The target is a Cupin 2 conserved barrel domain-containing protein from the Terrabacteria group.

Target sequence: MKLYEQHLFDGIGYQKLFHYNAWRVAILNYIDELDCDNITHFQAHLNTDEAFVLLEGEAIIFFLNEDQSIEAVSLQKNVVLNVKKGVYHNHTLSKDAKLLIIENEDTCDENSPHYELSLEQRAFIIKHKVG

Starting antibody Fv, with each chain numbered sequentially: VH: EVQLVQSGAEVKKPGSSVKVSCKASGGDFSYHILSWVRQAPGQGLEWMGAILALLDKTNYAQKFQGRVTITADESTSTAYMELSSLRSEDTAVYYCARLPTPNVPDSYWGQGTLVTVSS VL: NFMLTQPHSVSESPGKTVTISCTRSSGNIENFDIQWYQQRPGSAPTTVIYENNKRPSGVPDRFSGSIDSSSNSASLTISGLKTEDEADYYCQSFDSSIDVTIFGGGTKLTVL

The predicted pose of the binder on its target:
Amino acid sequence: MKLYEQHLFDGIGYQKLFHYNAWRVAILNYIDELDCDNITHFQAHLNTDEAFVLLEGEAIIFFLNEDQSIEAVSLQKNVVLNVKKGVYHNHTLSKDAKLLIIENEDTCDENSPHYELSLEQRAFIIKHKVG
Amino acid sequence: EVQLVQSGAEVKKPGSSVKVSCKASGGDFSYHILSWVRQAPGQGLEWMGAILALLDKTNYAQKFQGRVTITADESTSTAYMELSSLRSEDTAVYYCARLPTPNVPDSYWGQGTLVTVSS
Amino acid sequence: NFMLTQPHSVSESPGKTVTISCTRSSGNIENFDIQWYQQRPGSAPTTVIYENNKRPSGVPDRFSGSIDSSSNSASLTISGLKTEDEADYYCQSFDSSIDVTIFGGGTKLTVL
């Protein structure tokens, strides 16, 4: 019987590391889809909050407000930011960014609807390049 | 402060095309949506389309889809609107404008370009 | 798409108050921002109201905007009318869900 596991992920994009019962832990590193120029939609997770911790680099999380304006929040290193379930969001990362993510293990495309961004909304996002 | 300066008046024959330029100064040209709006004599304002230059992304009003082409040159901070298959009802003043958006309250209008379509 | 309907003309005396309406044909007006533009003869339009009721820097506070959900309309109110307020006024809405920008038909304000 193992006493513990250790996980490291230095690859591209999202990697689930492990889960226990309802929750999972993952690492998110840069991938081209997370360049602010390439963000075309937001996503909401209907069944889970999503906690983010910036471990390295820089990242911004964007939130969709009820009036369809966008709020941008710069992550602070080692500070937990918890995105509430049902909130449309996305994020942009610097190329050296590493984020820890905690959410329900059953999170998938079927319970995570998309919101397609307007040209006006994309114009706001592209101003937030990090790195 | 942003200024939008447009090309001069043009007289065109039916069936031809016109290309109006709009040069921006004093701003982040590529990061802002630039709209084209026209106004026929004695008529109201009519939105034609817009461009976000950094992404080379355009959106056109349905009425003009297929006849209008909006482009931008980031190196000169200049946008262009080309309207093809001109008809007499296309006689109008054509404006470029940065219209207010939820996160950007500033607005700017070009001086307008008169395009006259006559035989 | 939707339409924004304005009265063709309104008139009022100097020093009085005028209200110009802008009625949206479909969709709840509360879900979309309304802008107002002033256009004097021979000039390009200028913005006098954005986001329903906000004024750009340099626009006098006698210009105000409001929304009435029951009539699905927006209003531009100009108090203390001056002869220089004689112009055409346009409302405008942007629907970010379909990337459509629509102007109202315009209202000629005469100050007599």

The structures here are computed rather than measured, so read every effect on binding as a prediction.

## Step 1: Heavy 52 and light 99

With tyrosine in place of heavy Leu52 and serine in place of light Asp99, predicted affinity falls. Leu52, in CDR-H2, rests against target Leu119, Ala123 and Ile126. Asp99, in CDR-L3, touches target Ser118 and Leu119 and hydrogen bonds to the latter's backbone.

The variant cannot be placed reliably on the target. Tyrosine may crowd a nonpolar patch, or serine may be too short for the hydrogen bond. The starting sequence remains the working design.

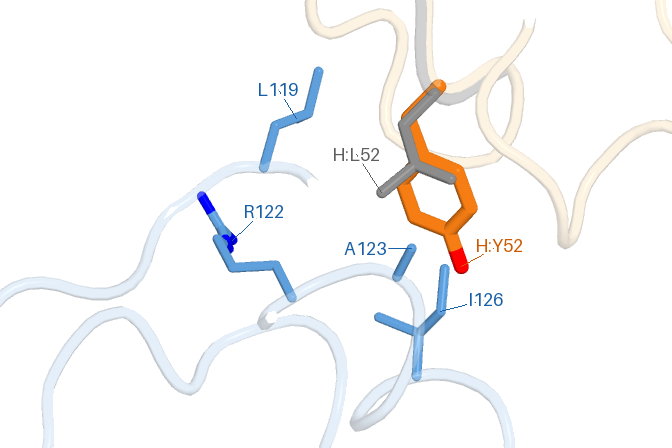
Tyrosine (orange) in place of heavy Leu52 (gray), overlaid on the earlier design's pose, with target Leu119, Arg122, Ala123 and Ile126 in blue. Dashes in these pictures mark polar contacts in a single prediction; only those that persist from model to model count as bonds in the text.

## Step 2: Heavy 33

Valine in place of heavy Ile33 brings a large predicted gain. In CDR-H1, isoleucine meets target Leu119, Glu120 and Ala123, while valine, one carbon smaller, keeps Leu119 and Glu120. Heavy Asn103 now reaches target Ser69, and heavy Pro102 and light Phe94 lose touch with target Glu120.

The contacts alone do not explain so large an effect. Space may be tight here, so that a smaller branched side chain lets the neighbouring loops settle. Val33 enters the working design.

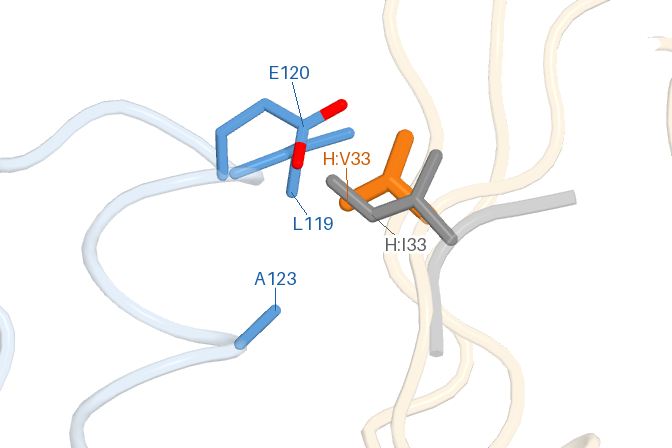
Valine in place of heavy Ile33, with target Leu119, Glu120 and Ala123.

## Step 3: Light 33

Tyrosine in place of light Asp33 is expected to reduce affinity. The aspartate, in CDR-L1, has no stable contact with the target. Tyrosine lies against target Asp67 and hydrogen bonds to it, and light Ser96 gains a hydrogen bond to target Tyr115. These additions leave the loss unexplained, a reminder that more contacts need not mean a better design. The swap is set aside.

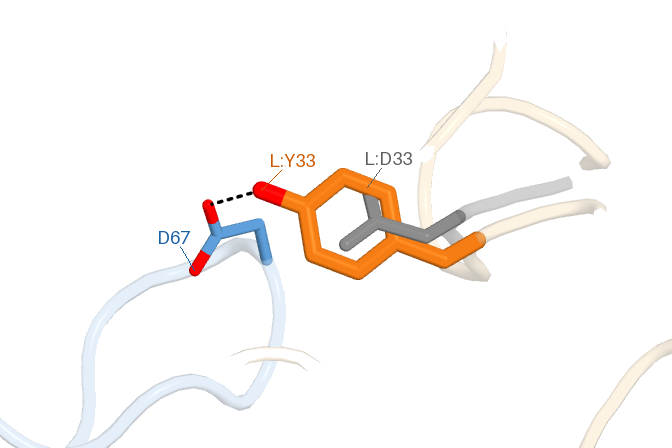
Tyrosine in place of light Asp33, with target Asp67.

## Step 4: Heavy 32 and 105

The modelled interaction gets stronger with asparagine in place of heavy His32 and lysine in place of heavy Pro105. His32 only grazes target Lys127, whereas asparagine forms a hydrogen bond with it, an amide oxygen being a natural partner for lysine. Heavy 105, in CDR-H3, makes no lasting target contact in either form, so any effect there is probably indirect.

Elsewhere, heavy Asn59 meets target Leu119, light Phe94 regains target Glu120, and light Asp95 hydrogen bonds to target Gln68. The swaps' contributions cannot be separated, and both are kept.

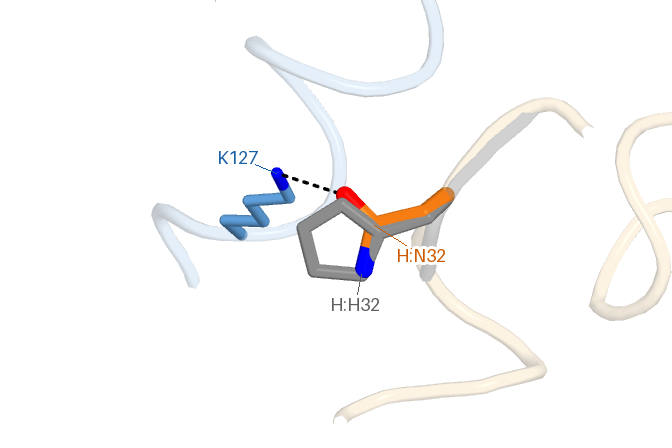
Asparagine in place of heavy His32, with target Lys127.

## Step 5: Heavy 101 and light 33

Valine in place of heavy Thr101, together with tyrosine in place of light Asp33, is expected to enhance affinity. Valine trades threonine's hydroxyl for a methyl and still rests on target Glu120, while tyrosine again touches and hydrogen bonds to target Asp67. Heavy Arg98 gains a salt bridge to target Glu120, and light Ser96 gains hydrogen bonds to target Tyr115 and Gln121. Light Asp95 loses its bond to target Gln68.

Since this tyrosine alone gives a predicted loss in step 3, either valine supplies the benefit or tyrosine fares better in its altered surroundings. Both join the working design.

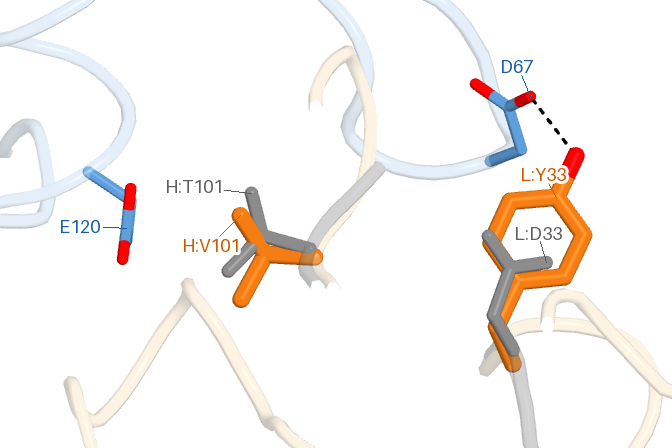
Valine in place of heavy Thr101 and tyrosine in place of light Asp33, with target Asp67 and Glu120.

## Step 6: Heavy 33 and light 97

With phenylalanine in place of heavy Val33 and tyrosine in place of light Ser97, predicted affinity falls sharply. Val33 sits against target Leu119 and Glu120, and Ser97 just brushes target Gln68 and Tyr115. No trustworthy pose shows where the new rings go. Crowding at heavy 33 would fit the preference for valine over isoleucine, though the tyrosine could also be responsible. Neither swap is kept.

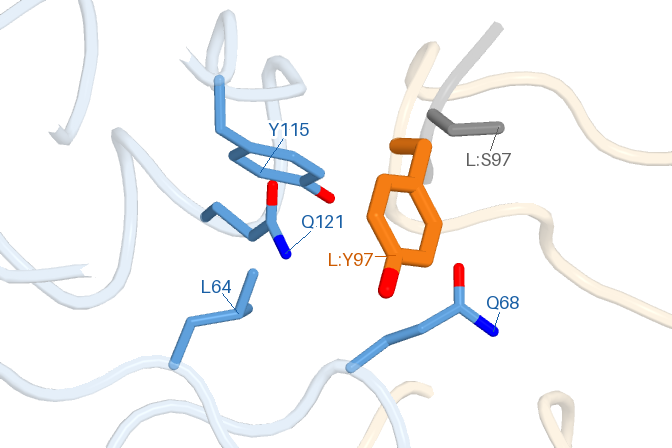
Tyrosine in place of light Ser97, overlaid on the earlier design's pose, with target Leu64, Gln68, Tyr115 and Gln121.

## Step 7: Heavy 33 and 59

Arginine in place of heavy Val33 and lysine in place of heavy Asn59 give a large predicted loss. Both original residues are compact and touch target Leu119. The variant's binding geometry is uncertain, but long, charged side chains plausibly fit poorly around a leucine, even with the acidic target Glu120 nearby. The working design stays as it is.

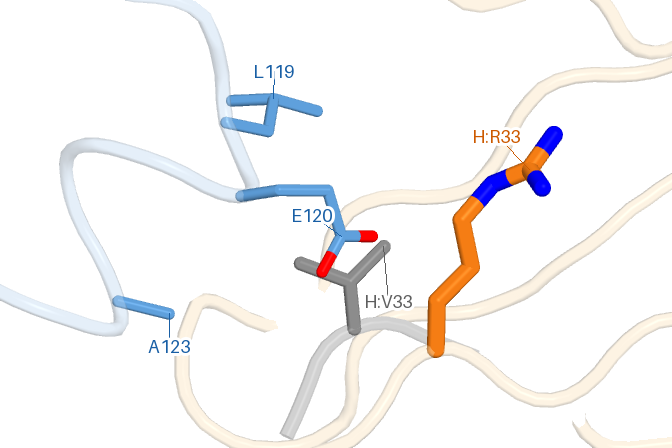
Arginine in place of heavy Val33, with target Leu119, Glu120 and Ala123.

## Step 8: Heavy 59

With tyrosine in place of heavy Asn59 as its only swap, the antibody is predicted to bind far worse. Asparagine lies against target Leu119, while the tyrosine variant has no dependable pose. An aromatic ring can be a good partner for leucine, so lack of room is a likely explanation, and it would also fit the lysine in step 7. Asn59 stays.

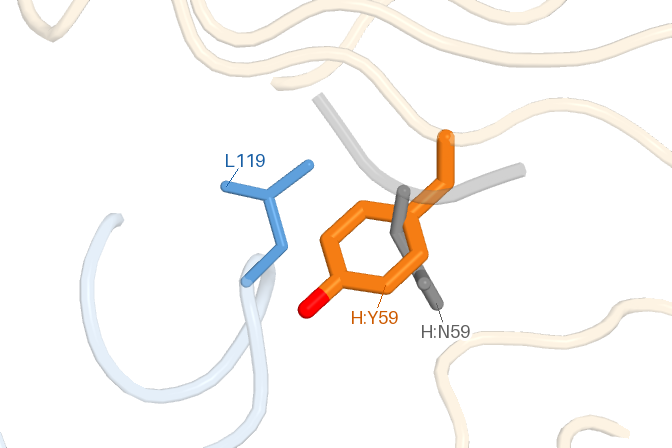
Tyrosine in place of heavy Asn59, with target Leu119.

## Step 9: Heavy 98 and 103

Histidine in place of heavy Arg98 and threonine in place of heavy Asn103 make the modelled interaction weaker. Both sit in CDR-H3. Histidine, shorter and mostly uncharged, gives up the salt bridge to target Glu120. Asn103 touches target Ser69 and Phe124 and hydrogen bonds to the backbone of target Ile70, but threonine retains only Phe124. Heavy Pro102 also slips off target Gln68. Either swap could account for the result, and both are dropped.

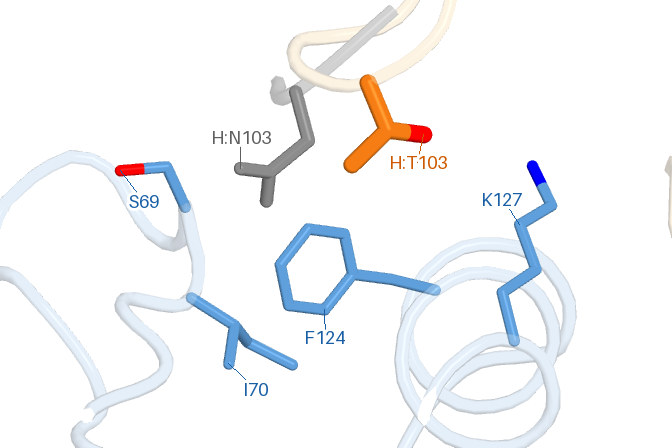
Threonine in place of heavy Asn103, with target Ser69, Ile70, Phe124 and Lys127.

## Step 10: Heavy 101 and 103

Threonine in place of heavy Val101, paired with aspartate in place of heavy Asn103, is expected to reduce affinity. Threonine still meets target Glu120. Aspartate keeps target Phe124 and forms a salt bridge with target Lys127, but loses target Ser69 and the bond to the Ile70 backbone. Light Ser96 loses its hydrogen bond to target Gln121.

Unlike asparagine, aspartate's charged side chain cannot donate a hydrogen bond, which may matter here, although the return to threonine could contribute too. The working design is unchanged.

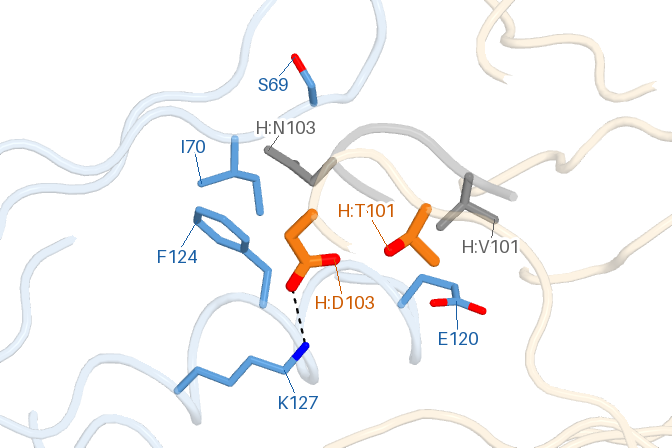
Aspartate in place of heavy Asn103 and threonine in place of heavy Val101, with target Ser69, Ile70, Glu120, Phe124 and Lys127.

## Step 11: Heavy 57 and light 32

With methionine in place of heavy Lys57 and serine in place of light Phe32, predicted affinity holds about level. Methionine settles against target Leu119 and Arg122, which lysine only skims. Serine, however, hardly reaches target Gln68, where the phenylalanine ring rests. Light Ser96 loses its packing and backbone hydrogen bond with that glutamine, and light Phe94 leaves target Glu120. The effects may cancel, or both may be small. Neither swap is adopted.

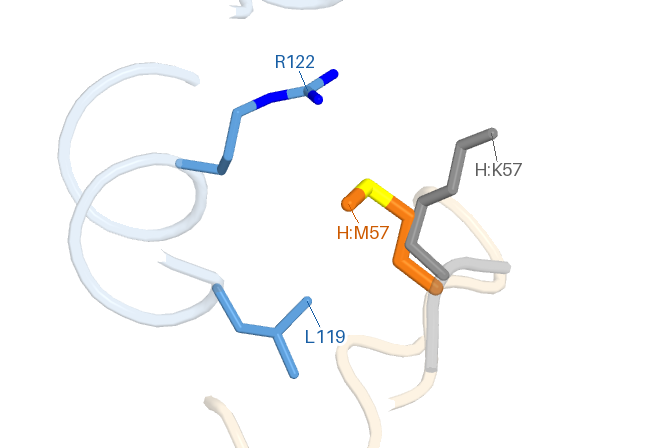
Methionine in place of heavy Lys57, with target Leu119 and Arg122.

## Step 12: Heavy 57 and 103

Given isoleucine in place of heavy Lys57 and tyrosine in place of heavy Asn103, the modelled interaction gets much weaker. Isoleucine makes fuller contact with target Leu119 and Arg122. Tyrosine keeps asparagine's contacts, including the hydrogen bond, and adds packing against target Ile70. Yet heavy Leu55 loses target Ile126 and heavy Pro102 loses target Gln68, suggesting that the new side chains displace other parts of the loops. The pair is discarded.

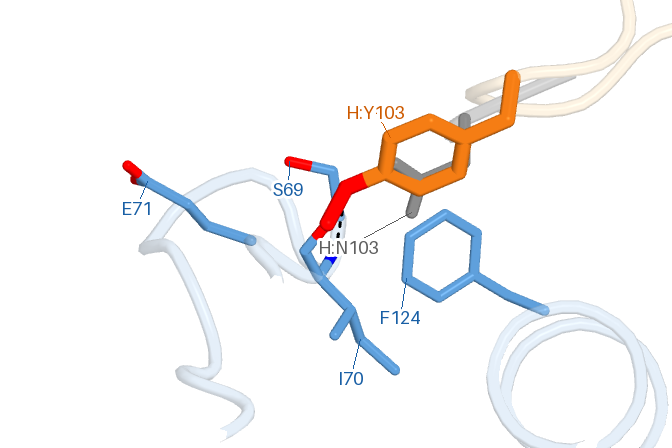
Tyrosine in place of heavy Asn103, with target Ser69, Ile70, Glu71 and Phe124.

## Step 13: Heavy 31

Arginine in place of heavy Tyr31 leaves predicted affinity essentially unchanged. Both side chains lie against target Ile126 and Lys127, so arginine's long carbon stem apparently stands in for the ring. The salt bridge between heavy Arg98 and target Glu120 disappears, which hints that it is not essential. The working design keeps tyrosine.

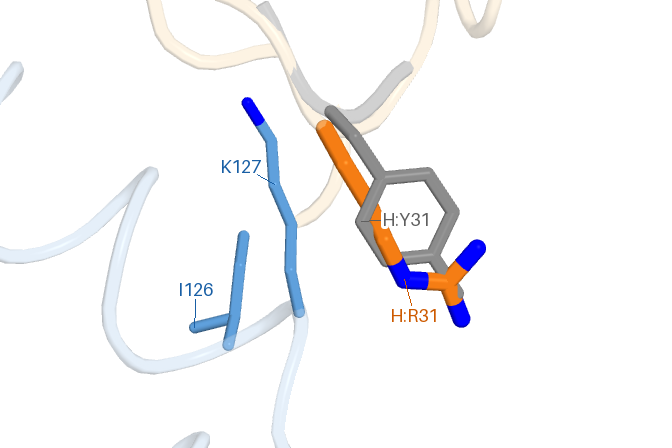
Arginine in place of heavy Tyr31, with target Ile126 and Lys127.

## Step 14: Heavy 55 and 101

Asparagine in place of heavy Leu55 and histidine in place of heavy Val101 produce a predicted loss. Leucine spans target Asp37, Arg122 and Ile126, while the polar asparagine makes only glancing contact with Arg122. Histidine stays on target Glu120.

Light Asp95 and Ser97 gain contacts with target Gln68 and Tyr115, respectively, but heavy Asn32, heavy Leu52 and light Phe94 each lose one. Reduced nonpolar cover over target Ile126 is a plausible cause, though it is not isolated. Both swaps are left behind.

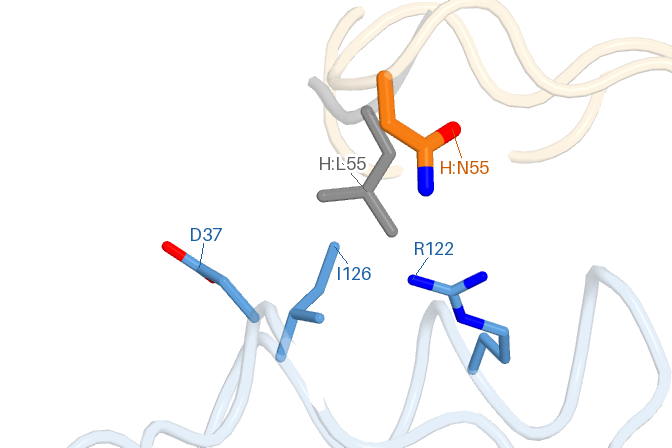
Asparagine in place of heavy Leu55, with target Asp37, Arg122 and Ile126.

## Step 15: Heavy 52 and 103

A variant with phenylalanine in place of heavy Leu52 and methionine in place of heavy Asn103 is predicted to bind far worse. Phenylalanine keeps target Ala123 and Ile126 but loses Arg122. Methionine touches target Ser69, Ile70 and Phe124 without the hydrogen bond. Heavy Asn32 also loses its bond to target Lys127, and heavy Leu55 parts from target Asp37. As in step 1, a ring at heavy 52 may be too bulky, but methionine is equally suspect. Neither is carried forward.

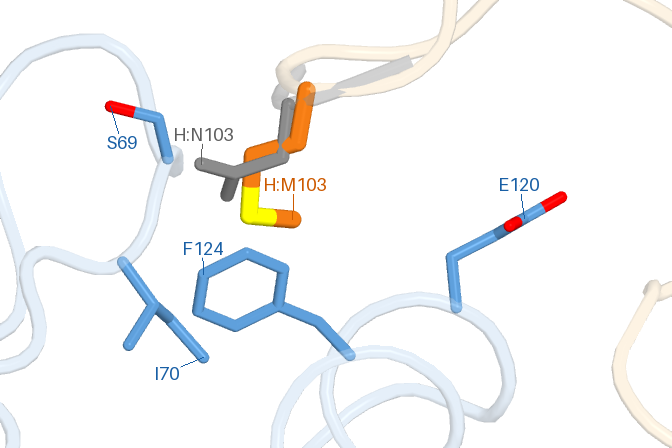
Methionine in place of heavy Asn103, with target Ser69, Ile70, Glu120 and Phe124.

## Step 16: Heavy 57 and 58

Alanine in place of heavy Lys57 and serine in place of heavy Thr58 make little difference to predicted affinity. Both CDR-H2 positions merely brush target Leu119 before and after, and alanine gives up a faint contact with target Arg122. The hydrogen bond from heavy Asn32 to target Lys127 is also lost without evident cost, so it may not explain the gain in step 4. The working design stands.

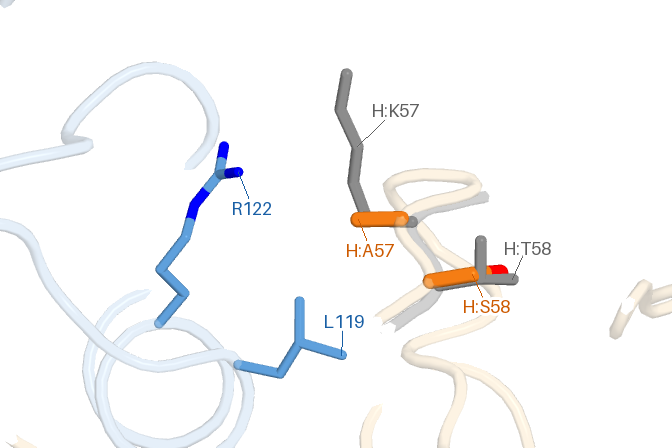
Alanine in place of heavy Lys57 and serine in place of heavy Thr58, with target Leu119 and Arg122.

## What the predictions favor

The best design is the one from step 5, predicted to bind far better than the start. It carries heavy Asn32, Val33, Val101 and Lys105, along with light Tyr33.

Final sequence: VH: EVQLVQSGAEVKKPGSSVKVSCKASGGDFSYNVLSWVRQAPGQGLEWMGAILALLDKTNYAQKFQGRVTITADESTSTAYMELSSLRSEDTAVYYCARLPVPNVKDSYWGQGTLVTVSS VL: NFMLTQPHSVSESPGKTVTISCTRSSGNIENFYIQWYQQRPGSAPTTVIYENNKRPSGVPDRFSGSIDSSSNSASLTISGLKTEDEADYYCQSFDSSIDVTIFGGGTKLTVL

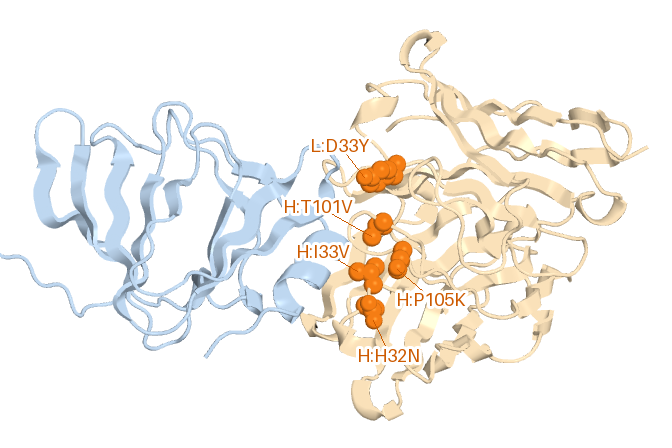
The whole final complex, with the target pale blue, the binder pale orange and side chains that differ from the start as orange spheres.

The predictions favor modestly sized side chains against the target helix from Leu119 to Lys127. Valine at heavy 33 has the clearest support, and asparagine is strongly preferred to tyrosine at heavy 59. Paired swaps point, less firmly, to leucines at heavy 52 and 55 over target Ile126, valine at heavy 101 beside target Glu120, and a small neutral amide at heavy 103 for the target's Ile70 backbone.

The light chain supplies polar partners: Tyr33 for target Asp67, Ser96 for target Gln68, Tyr115 and Gln121, and Asp99 for the target's Leu119 backbone. That tyrosine is favored only in combination with other swaps. Heavy 31, 57 and 58 appear to allow some variety.

The changes to avoid, on these predictions, are aromatic or long charged side chains at heavy 33 and 59, rings at heavy 52, and replacement of heavy Asn103, even when the substitute offers extra contacts.